User: I have a minibinder of 66 residues against a lipocalin-like domain-containing protein from Myroides.

Target: MRRLSVLLLICVFSLFYSCSNDDNSTEGKIEKEWIAFVQKHLIGDWTPKSIEVKPLVGAPVFSTPYPNQPNCKSDILRFEKNFTGTFNQNSSDCQLKINKFKWNHRLGELIFTLENGLEVKAVLLKKSANNLVFAIPVIEIMPIIEKLYPQIVNVDPITLKLLHLKISLEK

Starting design: SMLDFLKKILNKLKTQAYQIDHEIDELKSSGNSEEAKKEIKKLKPILQAIAIMIIFIFLLIPELSQ

A model of the two together, with the target as the first chain:
């Protein structure tokens, strides 16, 4: 028995109920602060500090300091005013690989367009002049996650769709 | 289209879930005071309801699970 219409109605009702309680106190303020953050602070160089893989509810399933190459300069996430950017990544011999991207922003999100055309949507979780935290659904970046946490390939599909990557960076 | 509308709802639910989860993490890391514990107790049920709604959407409309 399929009750798609009834379940969708329940989901929509719950969304409206939640929005009524949260939008008046939280979401509108976060949007304004996020826009100001993008205009004033996002541009520049950010050093990744930690990575976590987390479910929607519960403890992280994987957590690590960002794995910079030993004896090399730190990897750098760079945002430019012209909506381009680079991820400057050192290999084990300190050779620098520059991964270009385009970016945009809307409603508390960063949208990365990679050189292969893939869009990655990141939710901005923390804003300050020197701290950046964002979340990316794991399914949008599986090749990257598989390198960081190889056991992810053994996670069931429903659980996998509920996992997100949480990245902390400093300026 | 209906699929695009549902993708929009799903994105809003995910964003809310990530924000609430992060707020809980910050409350825990701030010393976990009695006021922080009270706020966490308020936020957890909301997060669980959102997670349940996301799970139902994925189970009923597999095209949305990417």
């Amino acid at each position: 028995m399929r009750r798609l219409s009834v379940l969708l109605l329940i989901c929509v009702f719950s969304l409206f109920y939640s929005c009524s309680n949260d939008d008046n106190s939280t979401e509108g303020k976060i949007e304004k602060e996020w826009i100001a953050f993008v205009q004033k602070h996002l541009i520049g160089d950010w050093t990744p500090k930690s990575i976590e893989v987390k479910p929607l509810v519960g403890a992280p399933v994987f957590s690590t300091p960002y794995p910079n190459q030993p004896n090399c300069k730190s990897d750098i996430l760079r945002f430019e005013k012209n909506f381009t950017g680079t991820f400057n990544q050192n290999s084990s011999d300190c050779q620098l690989k520059i991964n270009k991207f385009k970016w945009n922003h809307r409603l508390g999100e960063l949208i990365f367009t990679l050189e292969n055309g893939l869009e990655v949507k990141a939710v901005l979780l923390k804003k300050s002049a020197n701290n950046l935290v964002f979340a990316i659904p794991v399914i949008e970046i599986m090749p990257i996650i598989e390198k960081l946490y190889p056991q992810i390939v053994n996670v069931d599909p429903i659980t996998l769709k509920l996992l997100h990557l949480k990245i902390s960076l400093e300026k | 289209s209906m699929l695009d509308f549902l993708k929009k709802i799903l994105n809003k639910l995910k964003t809310q879930a990530y924000q609430i989860d992060h707020e809980i993490d910050e409350l825990k890391s701030s010393g976990n005071s009695e006021e922080a514990k009270k706020e966490i107790k308020k936020l957890k049920p909301i997060l669980q309801a959102i997670a349940i709604m996301i799970i139902f959407i994925f189970l009923l409309i597999p095209e949305l699970s990417q």

How does it sit?

Expert: The design has two helices, and the prediction cannot place it reliably on the target. All structures and outcomes here are computed, not measured, and real binding may differ. Each mutant is made from and compared with the best design so far, called the template.

User: What does Asp25Glu do in the binder's first helix?

Expert: It comes out behind in the prediction, so Asp25 stays. Glutamate keeps the negative charge and reaches one carbon farther, but neither design has a dependable placement, so contacts cannot explain the loss.

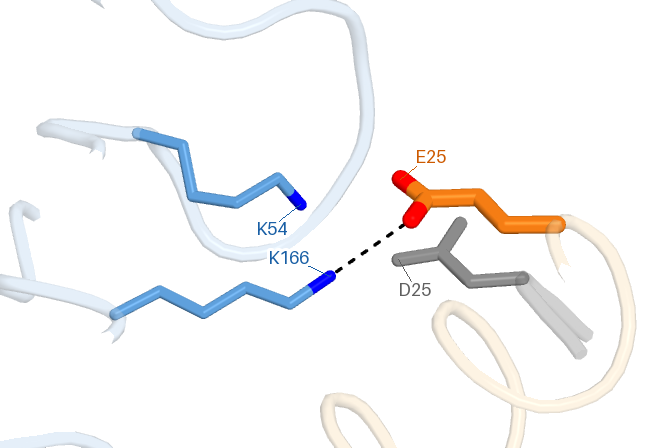
Asp25Glu, with the old side chain gray, the new one orange, and target Lys54 and Lys166 blue. Here and below, any dashes link polar atoms that lie close in one sampled model; the text follows the consensus of the predictions, so the two can differ.

User: And His22Tyr, on the same helix?

Expert: Predicted affinity increases, and this becomes the template. The binder now takes a defined position, with Tyr22 against target Leu125, Lys126 and Val133. The larger, less polar ring probably suits those hydrophobic side chains and the lysine's carbon stem.

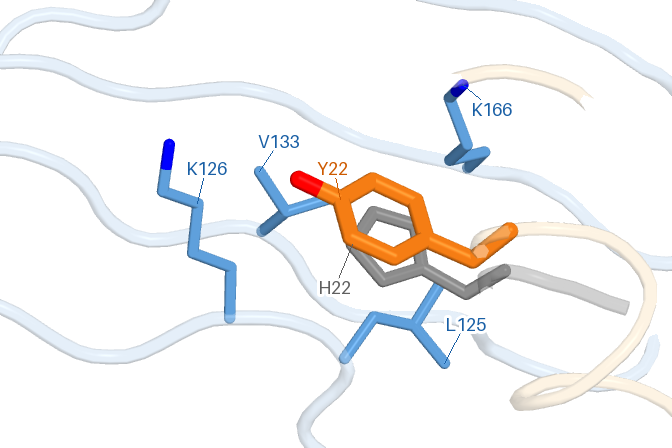
His22Tyr beside target Leu125, Lys126, Val133 and Lys166.

User: What about Gln19Asn with Gln48Ile?

Expert: The pair is predicted to bind far worse and is dropped. In the template, Gln19 grazes target Val123, Leu124 and Leu125, while Gln48, on the second helix, rests on target Val57. Shortening one and making the other hydrophobic leaves no reliable placement, and either could be responsible.

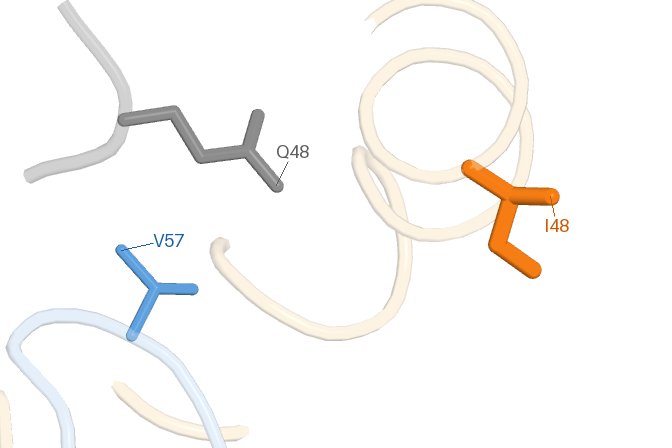
Gln48Ile, overlaid on the template's pose, near target Val57.

User: How do Ala51Val and Phe58Arg fare together?

Expert: Predicted affinity is much lower, so the template stands. On the second helix, Ala51 meets target Leu56, and Phe58 meets target Lys161 and Leu162. The mutant's position becomes uncertain. Valine may crowd the interface, or arginine may repel the lysine, but the effects cannot be separated.

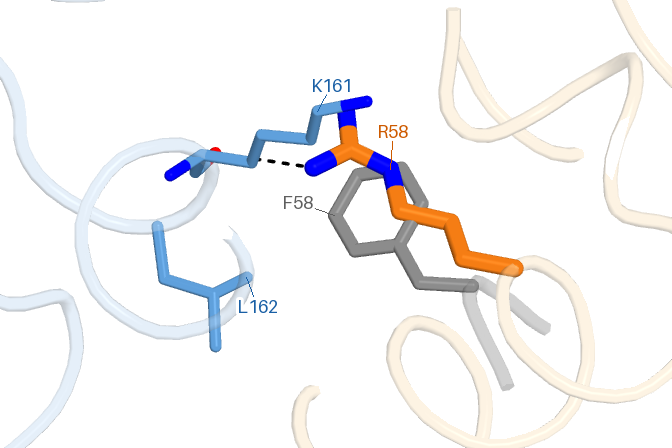
Phe58Arg beside target Lys161 and Leu162.

User: What happens with Leu6Lys?

Expert: It is predicted to be very damaging and is discarded. Leu6, early in the first helix, has no consistent target contact, yet the mutant loses its defined placement. Perhaps a charge here disturbs the packing between the binder's own helices.

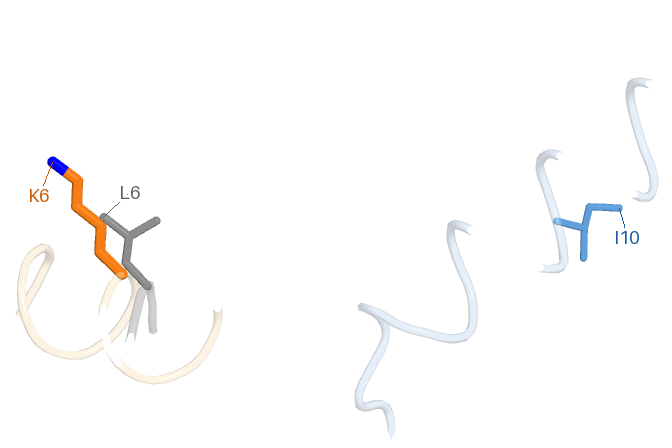
Leu6Lys near target Ile10.

User: And Tyr22Phe?

Expert: Predicted affinity is essentially unchanged, and Tyr22 stays. Both rings lie against target Leu125, Lys126 and Val133, suggesting that the ring matters more than its hydroxyl.

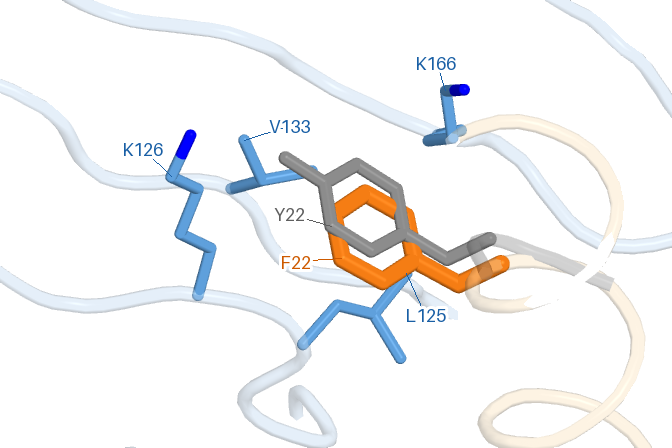
Tyr22Phe beside target Leu125, Lys126, Val133 and Lys166.

User: What about Gln19Lys with Phe58Tyr?

Expert: This mutant comes out ahead in the prediction, and both mutations carry forward. Lys19 still only brushes target Val123, Leu124 and Leu125, and Tyr58 keeps a ring against target Lys161 and Leu162. Elsewhere, binder Lys14 gains a hydrogen bond to the backbone of target Lys161, and Tyr22 reaches target Lys166. Those additions may explain the gain, though neither mutation can be credited alone.

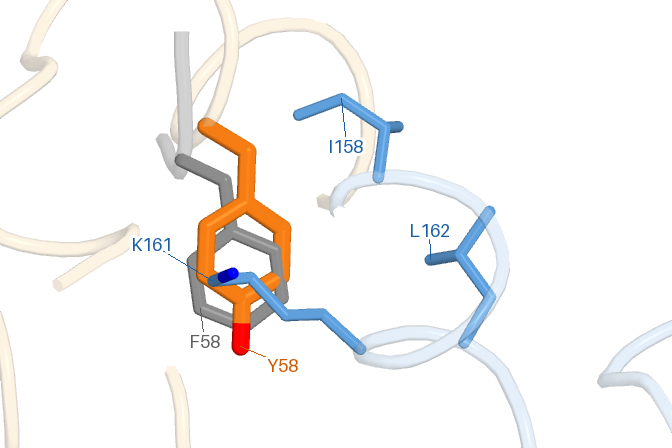
Phe58Tyr beside target Ile158, Lys161 and Leu162.

User: How does Tyr18Met do?

Expert: It is predicted to bind worse, so Tyr18 remains. From the first helix, the tyrosine spans target Leu56, Val123, Ala135 and His164, whereas methionine keeps only Val123 and His164. Target Leu56 also trades binder Ala51 for Ala17. A flexible chain apparently covers this patch less well than a broad ring.

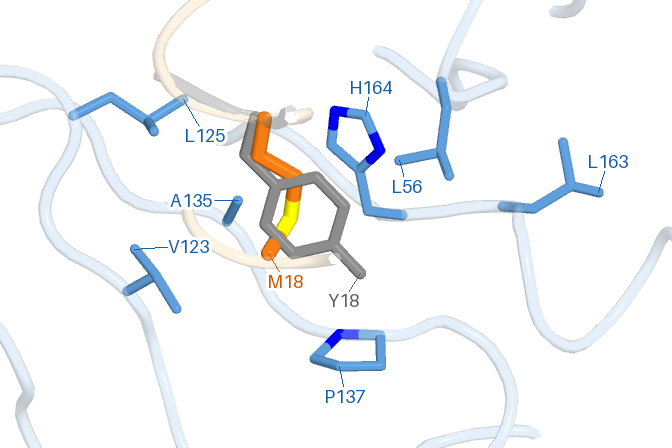
Tyr18Met among target Leu56, Val123, Ala135 and His164.

User: And Leu47Arg with Ile54Gly?

Expert: Predicted affinity decreases sharply, and neither is kept. These second-helix residues cover target Val57 and Leu56, respectively, and the mutant cannot be placed with confidence. Arginine brings charge to a hydrophobic contact, while glycine removes a side chain and tends to destabilize helices. Either could hurt.

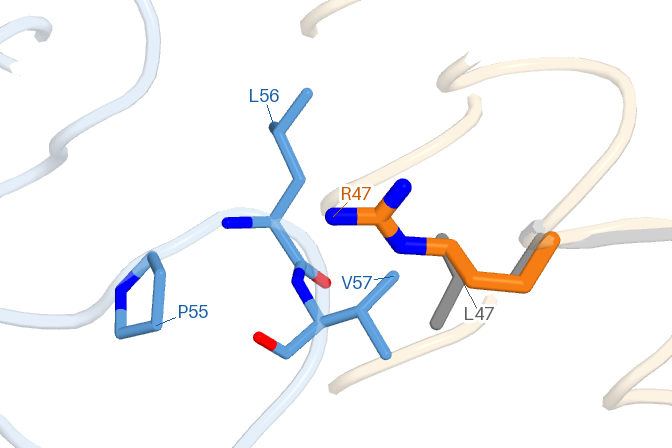
Leu47Arg, overlaid on the template's pose, near target Pro55, Leu56 and Val57.

User: What does Asp21Val do?

Expert: It comes out far behind in the prediction, so Asp21 stays. This first-helix aspartate forms a salt bridge with target Lys54, which valine cannot make. The mutant has no settled position, suggesting that the charge pair helps anchor the binder.

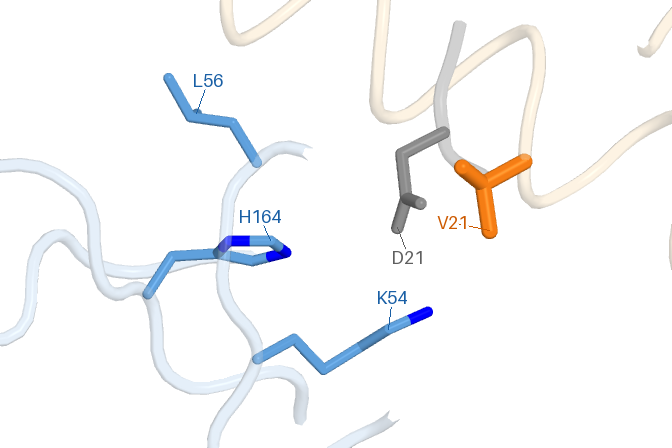
Asp21Val, overlaid on the template's pose, near target Lys54, Leu56 and His164.

User: What about Asn11Trp?

Expert: Predicted affinity is higher, making this the template. Asn11, on the first helix, has no lasting target contact. Tryptophan lies against target Glu109, Lys121, Val123 and Pro137 and hydrogen bonds to Glu109. Its large ring, which carries a hydrogen bond donor, seems well matched to this partly polar patch.

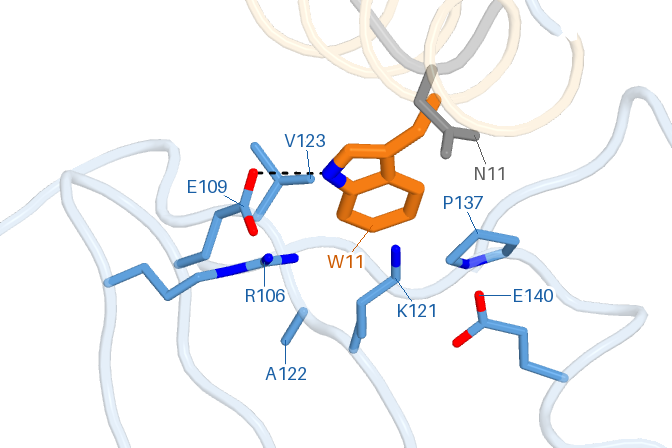
Asn11Trp among target Glu109, Lys121, Val123 and Pro137.

User: And Ile9Phe with Phe56Met?

Expert: The pair comes out level in the prediction and is not adopted. Binder position 9 exchanges target Val12 and Phe16 for Phe13, while position 56 loses target Leu8. Binder Leu47 gains target Leu56, and binder Ile54 gains target Leu162. These hydrophobic gains and losses may offset each other.

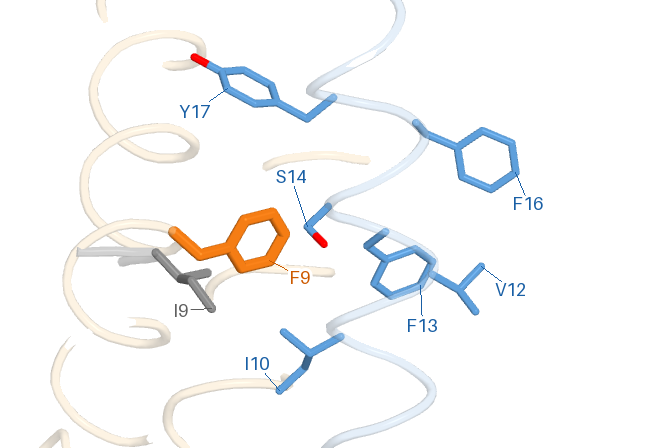
Ile9Phe near target Val12, Phe13 and Phe16.

User: How does Pro62Glu fare?

Expert: It is predicted to be advantageous and joins the template. Pro62, late in the second helix, has no regular target partner, whereas glutamate forms a salt bridge with target Lys161. Binder Asp21 gains packing and a hydrogen bond with target His164. Target Leu56 gains binder Ala17 but loses Ala51 and Ile54, and binder Lys14 loses its hydrogen bond to target Lys161. The new charge pair plausibly drives the gain, and removing proline may also steady the helix.

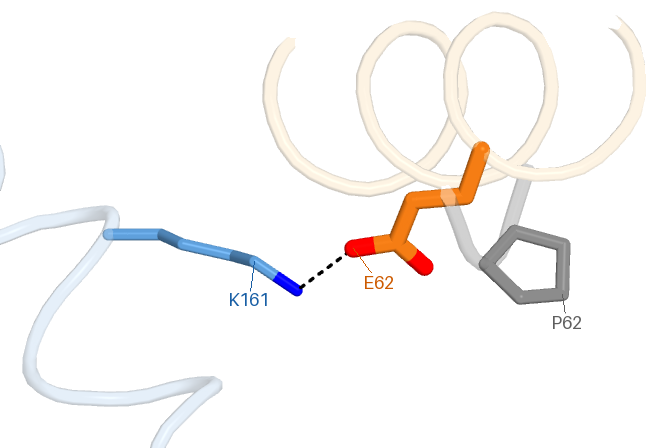
Pro62Glu beside target Lys161.

User: What about Thr15Ala?

Expert: It is predicted to be tolerated, without gain, so Thr15 stays. Either residue touches target Val123 from the first helix, and that valine gains packing from binder Lys19 while losing Tyr18. Threonine's hydroxyl appears dispensable.

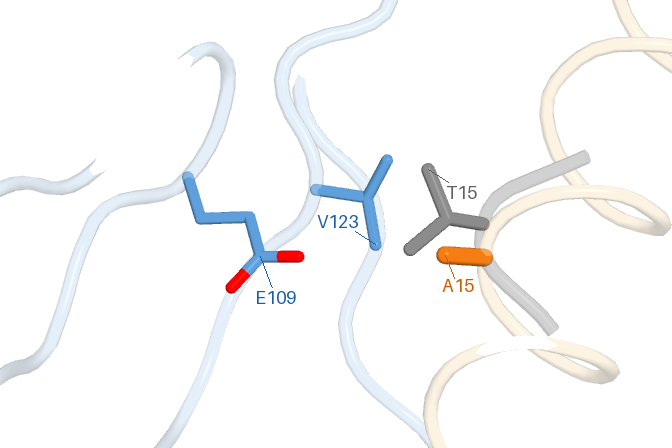
Thr15Ala near target Glu109 and Val123.

User: And Glu63Gln?

Expert: Predicted affinity stays about the same, and the template is unchanged. Neither residue consistently reaches the target from the end of the second helix, probably explaining why the charge matters little.

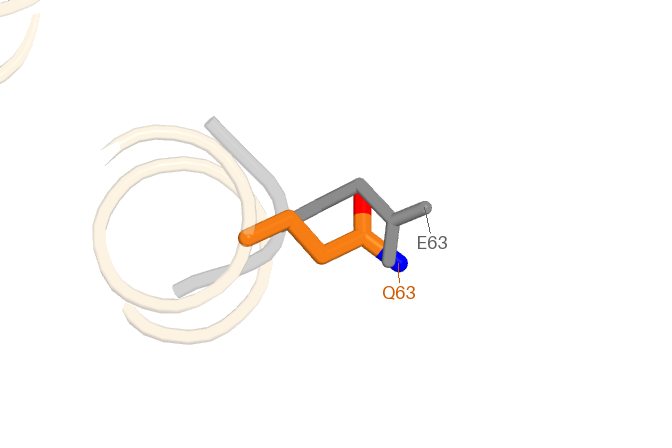
Glu63Gln, with no target residue close enough to draw.

User: What does Tyr22Leu do?

Expert: Predicted affinity decreases, so Tyr22 is retained. Leucine keeps target Leu125 and Lys126 but loses Lys166. Binder Tyr18 gains target Leu125, and binder Glu26 forms a salt bridge with target Lys126, evidently without compensating. Taken with histidine and phenylalanine, this suggests a preference for a six-membered aromatic ring.

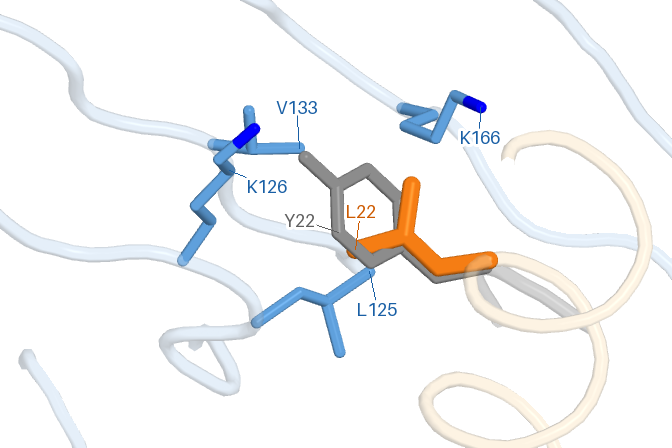
Tyr22Leu beside target Leu125, Lys126, Val133 and Lys166.

User: How about Met53Gln?

Expert: The prediction shows no real difference, and Met53 stays. This second-helix position has no persistent target contact with either side chain, so a polar replacement presumably costs little.

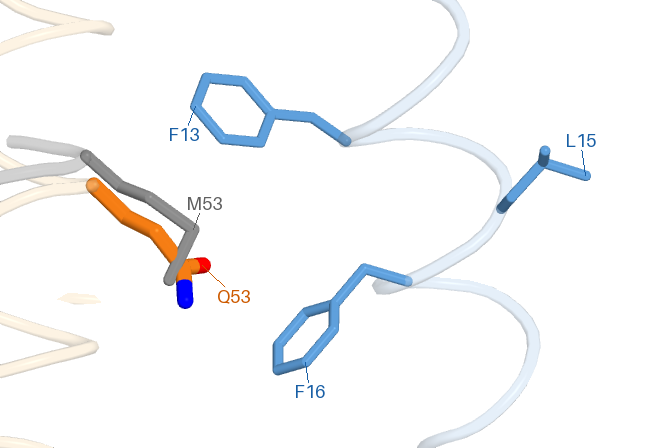
Met53Gln near target Phe13, Leu15 and Phe16.

User: Which design is best overall?

Expert: The one carrying Asn11Trp, Gln19Lys, His22Tyr, Phe58Tyr and Pro62Glu is predicted to bind far better than the start, with a confidently modelled interface.

Its sequence: SMLDFLKKILWKLKTQAYKIDYEIDELKSSGNSEEAKKEIKKLKPILQAIAIMIIFIYLLIEELSQ

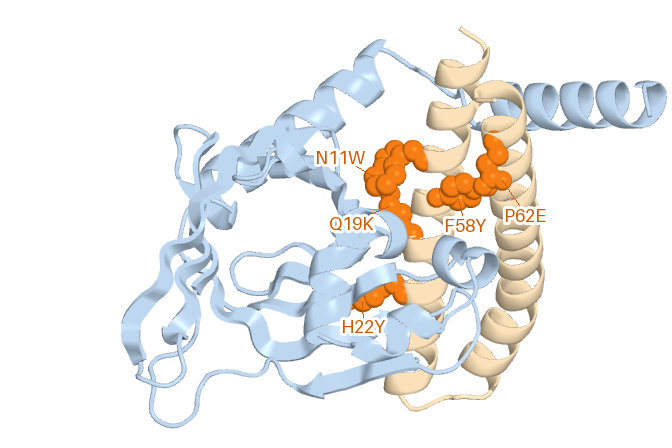
The final complex, with the target pale blue, the binder pale orange, and side chains that differ from the start as orange spheres.

User: What does this target want from a binder?

Expert: The predictions favor aromatic rings along the first helix: Trp11 by target Glu109 and Pro137, Tyr18 across target Leu56, Val123 and His164, and tyrosine or phenylalanine at 22 against target Leu125 and Lys126.

They also favor acids facing the target's lysines: Asp21 with Lys54, Asp25 with Lys54 and Lys166, and Glu62 with Lys161. At 25, aspartate is preferred to glutamate, though that comparison rests on uncertain placements, and target Glu52 puts a like charge nearby.

On the second helix, hydrophobic Leu47 covers target Leu56 and Val57, while Ala51, Ile54 and Ile55 gather around target Leu162, and Tyr58 lies against target Lys161. Their individual needs are less certain, since none is mutated alone.

The predictions argue against replacing the rings at 18 and 22 with nonaromatic chains, removing the acid at 21, or putting lysine at 6. They also disfavor the pairs Gln19Asn with Gln48Ile, Ala51Val with Phe58Arg, and Leu47Arg with Ile54Gly.